The helical surface of this Moraxellaceae phage tail assembly protein posed a problem of mixed chemistry. Leucine, methionine and aromatic side chains lay among glutamates, glutamines and basic residues, so a binder had to cover nonpolar surface without stranding polar groups away from water.

Target sequence: MSNQNQNTANPTHLVAEQLNTHTMIVLKFPIKNGLGETVSELKMRRAKVGDLRTVGQMKNEMEQELALFACLTGLVPEDLDLLDTADYKQIQDTFRKFSE

Starting nanobody (VHH): EVQLVESGGGLVQAGGSLRLSCAASGFTFGDSNMGWYRQAPGKQRVVVASISFIGNTYYPDSVKGRFTISRDNAKNTVYLQMNSLKPEDTAVYYCAKENLLRKWLIHWGQGTQVTVSS

This is the structural model for those sequences.
Amino acid sequence: MSNQNQNTANPTHLVAEQLNTHTMIVLKFPIKNGLGETVSELKMRRAKVGDLRTVGQMKNEMEQELALFACLTGLVPEDLDLLDTADYKQIQDTFRKFSE
Amino acid sequence: EVQLVESGGGLVQAGGSLRLSCAASGFTFGDSNMGWYRQAPGKQRVVVASISFIGNTYYPDSVKGRFTISRDNAKNTVYLQMNSLKPEDTAVYYCAKENLLRKWLIHWGQGTQVTVSS
């Protein structure tokens, strides 16, 4: 979650609260992230065209997939590498449903 | 250039088995999601098995339990073991290099005919 309040002098600054559009994924095998926090679930948002454009500049399709999923789940790439493959499958399956 | 060469198709009696092979070249095989699709006359090409770069598999209900996809990254080869074959499995089977993010960029082999007789 990013805070977009940047000390503007404009009192009509709108802070749009994003409706919860995330899909919750409960990890079968929790991980510890780079901050030492235990992660037992992921909130995965839907992909937007801009996300696909951003990762599409990378060299190969595996790297594109990993980068996209890190972005959509809010993990840093290094923490994504810690996931059990069964949990990675949950992310892949969720993404497949987004394109339906 | 991506090349996918299927083999192992043929005529088999209902209840029988066939194993399809797909030799792949022109890309980093171990980094790629691979699949098998089939197309019966007059119908759309549909997935019958997928295997991701980490080994996770997917099967539609119509073949689950009968078909098994596998890969050998050392040989750049993907396989489809088809058991308990039924006449409705008759189709041209295509090896595919899948793109989960961009499904319109699937690369196809030439196809191999599988015919299941009663």

All structures and binding outcomes described here were computed from models of the complex, not measured. Residues are numbered sequentially along each chain rather than by an antibody scheme. Each mutant was made from the baseline, the best binder design up to that point.

## Mutant 1: R102->M

In the binder's CDR3, R102 hydrogen-bonded to target Q64 and the backbone of target L52. Replacing it with methionine was predicted to be tolerated, with no clear gain, and the baseline stood. M102 only grazed target L52, G56 and Q64, suggesting that arginine's hydrogen bonds had offered little net benefit.

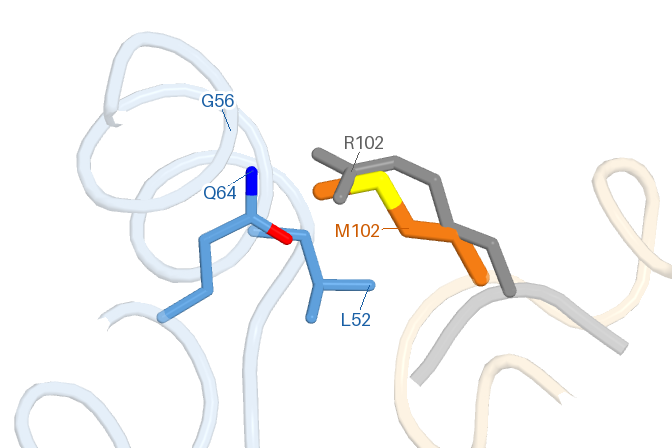
R102->M is shown with the old side chain in gray, the new one in orange, and target L52, G56 and Q64 in blue. Here and below, any dashes link polar atoms that lie close in one sampled model; the discussion ignores those that don't recur across predictions.

## Mutant 2: F53->Y

This mutation added a hydroxyl to F53 in CDR2, whose ring lay against target M62, L66 and Y88. It was predicted to weaken binding and was dropped. The model gave no reliable placement for the tyrosine, so the cause was uncertain, although burying a hydroxyl among nonpolar groups is often costly.

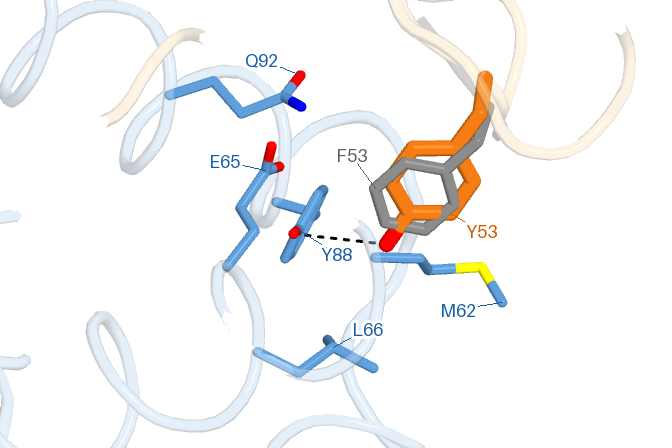
F53->Y is shown with target M62, E65, L66, Y88 and Q92.

## Mutant 3: I54->M

Methionine replaced the neighboring CDR2 residue I54, which rested on target T85 and Y88. Predicted affinity was essentially unchanged, and isoleucine stayed. M54 met the same partners, so this patch apparently accepted either a branched or an unbranched nonpolar chain.

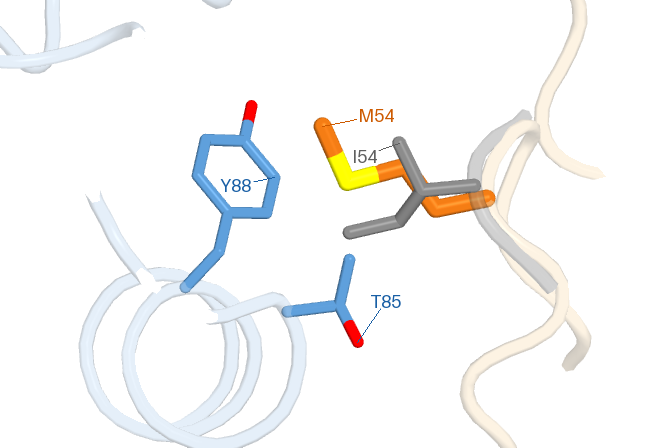
I54->M appears beside target T85 and Y88.

## Mutant 4: R102->K

Lysine preserved the charge of binder R102 but removed the guanidinium group of a residue that bonded to target Q64 and the L52 backbone. The mutation was predicted to be neutral and was not kept. K102 made only glancing contact with target G56 and Q64, again implying that arginine's bonds were dispensable.

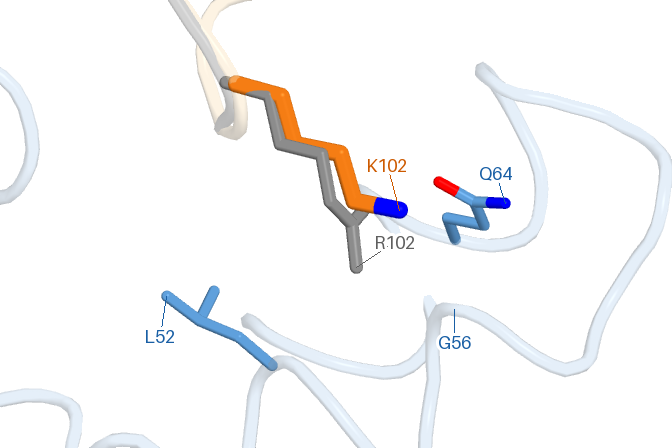
R102->K is drawn with target L52, G56 and Q64.

## Mutant 5: F53->R

Arginine took the place of the binder ring that contacted target M62, L66 and Y88. This was predicted to destabilize the complex severely, and F53 remained. The binding geometry was unresolved, but a charged group would plausibly have been a poor match for these largely nonpolar neighbors.

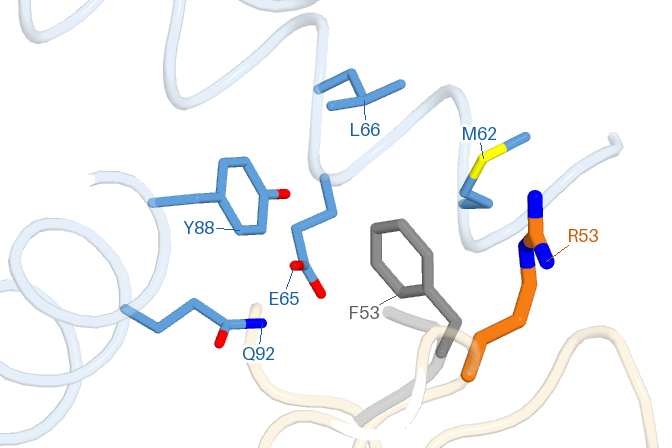
F53->R appears among target M62, E65, L66, Y88 and Q92.

## Mutant 6: L101->I

CDR3 residue L101, nestled among target L52, Q64, E65, L68 and F95, was exchanged for its isomer. The exchange was predicted to be tolerated without advantage, leaving the baseline unchanged. I101 kept all those partners except L52, and binder R102 lost its bond to the target L52 backbone. Similar size and hydrophobicity probably preserved enough of the fit.

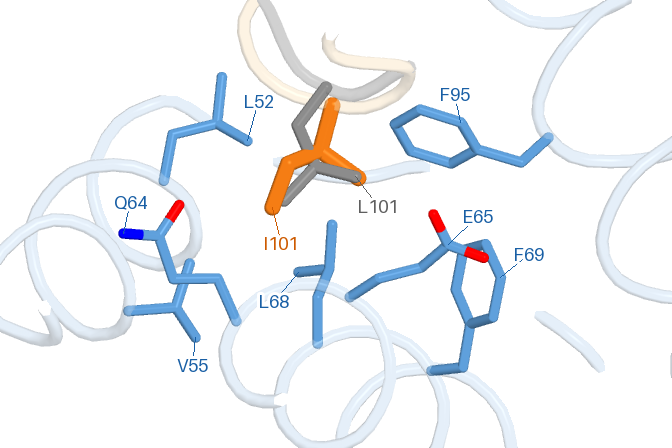
L101->I is shown with target L52, V55, Q64, E65, L68, F69 and F95.

## Mutant 7: F53->M

Flexible, nonpolar methionine was substituted for binder F53 against target M62, L66 and Y88. Predicted affinity was lower, and the mutant was set aside. No dependable structure emerged to explain the loss, though it suggested that hydrophobicity alone could not replace a flat ring.

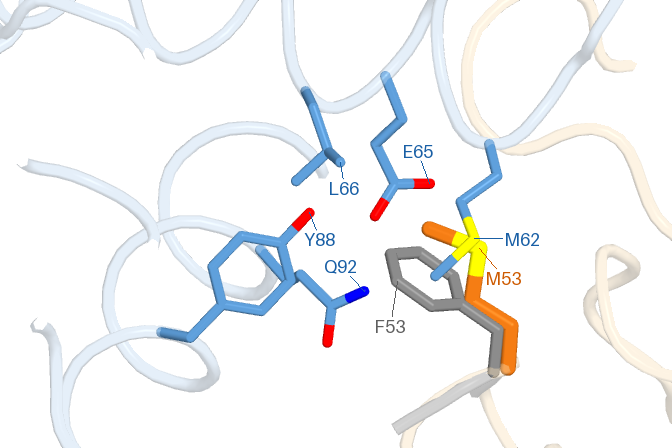
F53->M is drawn with target M62, E65, L66, Y88 and Q92.

## Mutant 8: K103->P

Proline replaced CDR3 residue K103, which merely brushed target R96 and S99. The mutation was predicted to strengthen binding and entered the baseline. P103 had no persistent contact with the target, so contacts did not explain the gain. Proline may have stiffened the loop in a useful shape, or removing lysine may have eased repulsion from target R96.

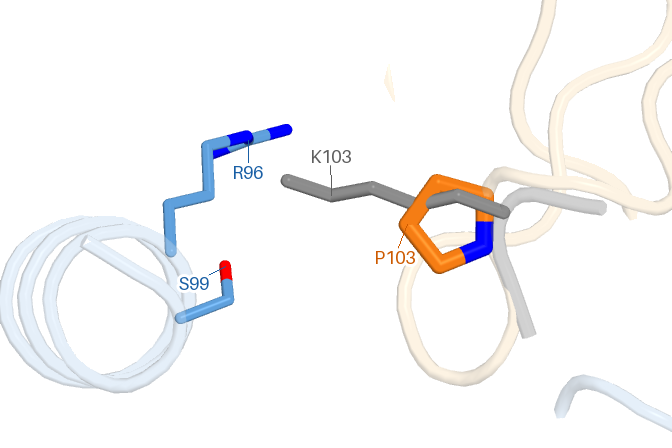
K103->P appears with target R96 and S99.

## Mutant 9: L101->Y

With P103 in place, tyrosine was introduced where binder L101 fitted among target L52, Q64, E65, L68 and F95. Predicted affinity was far lower, so leucine was retained. The mutant could not be positioned with confidence. A site that accepted leucine and isoleucine may have been unable to house a larger, hydroxyl-bearing ring.

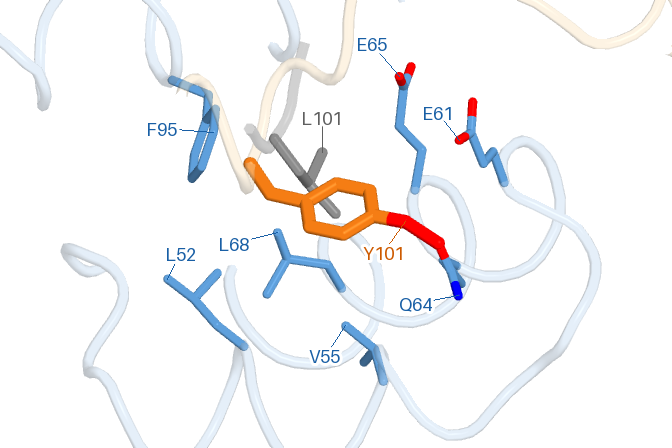
L101->Y is shown among target L52, V55, E61, Q64, E65, L68 and F95.

## Mutant 10: L100->Y

The adjacent CDR3 leucine, L100, lay against target F69, Q92, F95 and R96. Changing it to tyrosine was predicted to diminish binding, and the baseline held. Y100 retained contact only with target F95, probably because the rigid ring could not settle into the space that leucine had filled.

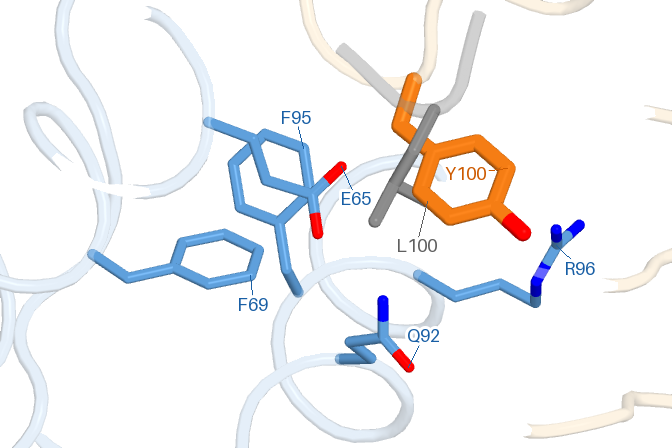
L100->Y is drawn with target E65, F69, Q92, F95 and R96.

## Mutant 11: R102->Y

Tyrosine next replaced binder R102, the hydrogen-bonding partner of target Q64 and the L52 backbone. This was predicted to stabilize the complex, and Y102 joined P103 in the baseline. The tyrosine gave up the Q64 bond, but bonded to the backbones of target L52 and G56 and also packed against L52. Since methionine and lysine had made little difference, the benefit likely came from combining ring packing with a well-placed hydroxyl.

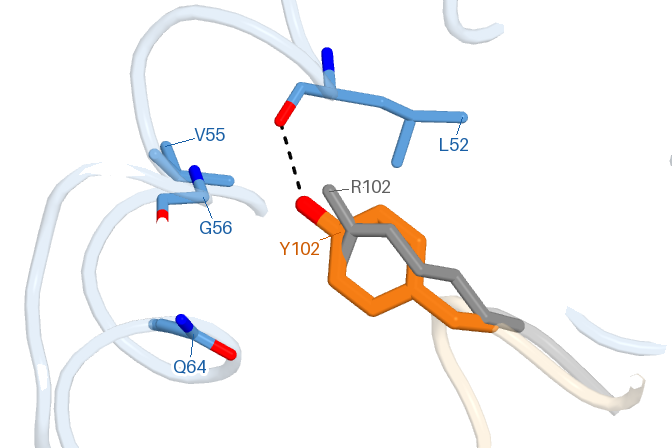
R102->Y is shown with target L52, V55, G56 and Q64, with the old binder superimposed on the new pose.

## Mutant 12: F53->Y

Tyrosine was tried again at binder position 53, where phenylalanine now touched target M62, E65 and Y88. It was predicted to be damaging in this background too and was discarded. Y53 packed against target M62 and Y88 and hydrogen-bonded to Y88, but lost E65, while binder L100 lost target F69. The new bond apparently did not repay the cost of accommodating the hydroxyl.

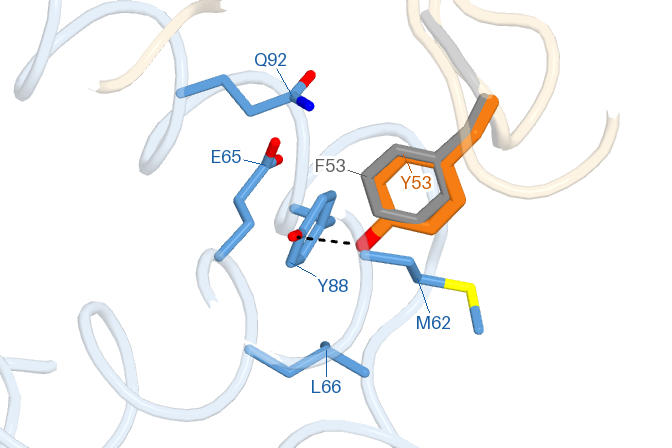
F53->Y appears with target M62, E65, L66, Y88 and Q92.

## Mutant 13: F53->I

Isoleucine put a shorter, branched chain where binder F53 met target M62, E65 and Y88. The mutation was predicted to weaken binding sharply and was not carried forward. I53 reached only target M62, suggesting that it was too compact to span this site.

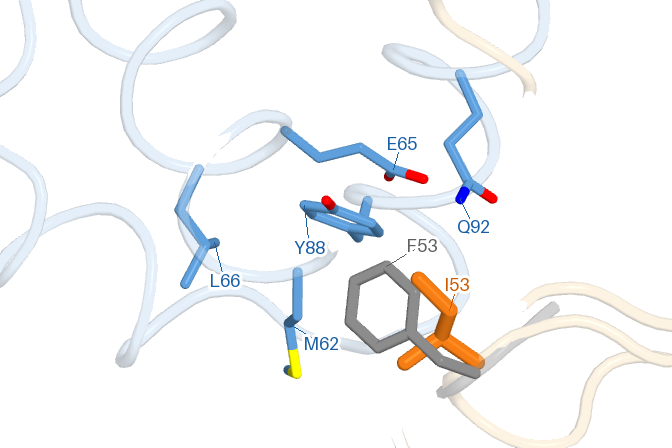
F53->I is shown beside target M62, E65, L66, Y88 and Q92.

## Mutant 14: L100->H

Histidine brought a polar ring to the place where binder L100 contacted target F69, Q92, F95 and R96. It was predicted to be highly damaging, and leucine stayed. The binder shifted, with H100 now against target E61, M62 and E65 and hydrogen-bonded to E65.

Binder E98 gained a salt bridge to target R96, and binder L101 and W104 reached target V55 and S99, respectively. However, L101 lost target L68 and F95, and binder F53 lost target E65. The new contacts seemingly could not compensate for disturbing both leucines.

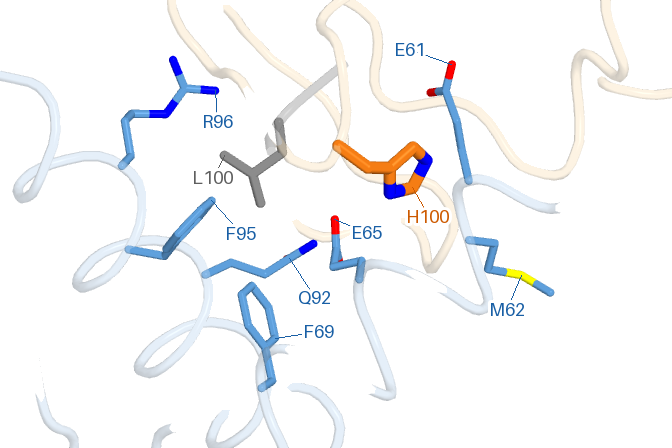
L100->H is drawn with target E61, M62, E65, F69, Q92, F95 and R96.

## Mutant 15: T57->E

Glutamate replaced CDR2 residue T57, which in this baseline only skimmed target K89. Predicted affinity hardly moved, and threonine was kept. E57 likewise made only marginal contact with that lysine, so the opposite charges apparently formed no lasting salt bridge.

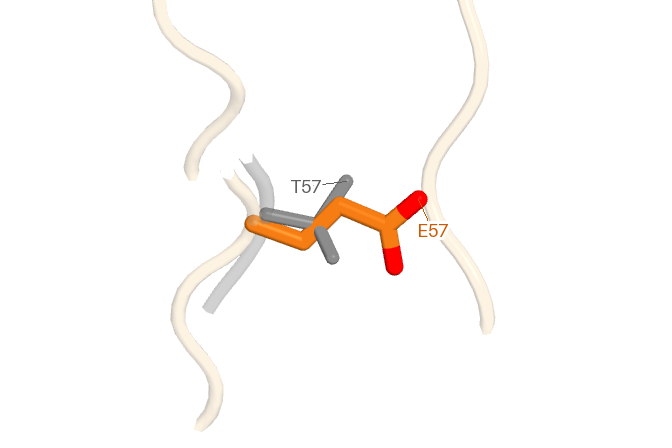
T57->E is shown with no target residue near enough to be drawn.

## Mutant 16: F53->W

Tryptophan enlarged the ring system of binder F53, which lay against target M62, E65 and Y88. The mutation was predicted to boost binding and was adopted. W53 packed against target M62, L66 and Y88 and hydrogen-bonded to E65. Binder N56 also gained a bond to target Q92, although binder L100 lost target F69. The indole probably suited this site by offering a broad face to the nonpolar residues and an NH to the glutamate.

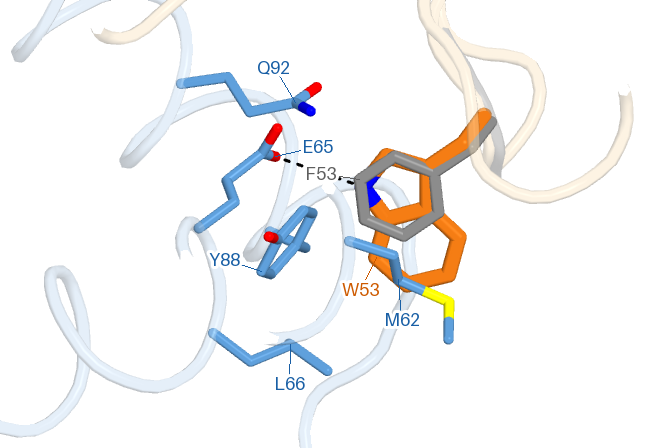
F53->W appears among target M62, E65, L66, Y88 and Q92.

## The resulting design

The best design combined F53->W/R102->Y/K103->P. Its predicted affinity was far higher than that of the starting nanobody, and its interface was modeled with confidence.

Final sequence: EVQLVESGGGLVQAGGSLRLSCAASGFTFGDSNMGWYRQAPGKQRVVVASISWIGNTYYPDSVKGRFTISRDNAKNTVYLQMNSLKPEDTAVYYCAKENLLYPWLIHWGQGTQVTVSS

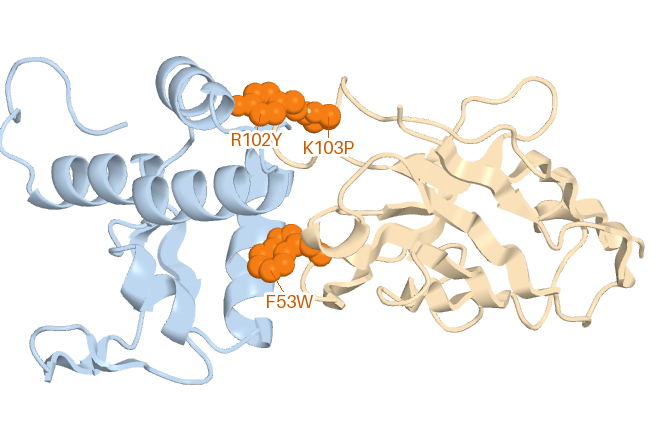
The final complex is shown with the target in pale blue, the binder in pale orange, and the side chains that differ from the start as orange spheres.

The predictions favored an interface carried by binder positions 53, 100 and 101. Position 53 called for an aromatic ring without a hydroxyl, preferably tryptophan, against target M62, L66 and Y88. Leucine suited position 100 beside target F95, and either leucine or isoleucine suited 101. Tyrosine at 102 added packing and bonds to the target backbone, while proline was preferred to lysine at 103.

Polar contacts surrounded this core in the final model, including binder D31 with target N60, binder N33 with target E65, and a salt bridge from binder K97 to target E61, although their importance was not tested. Methionine at binder position 54, glutamate at 57, and methionine or lysine at 102 brought no predicted benefit. The predictions argued against tyrosine or methionine at 53 and tyrosine at 100, and most strongly against arginine or isoleucine at 53, histidine at 100 and tyrosine at 101.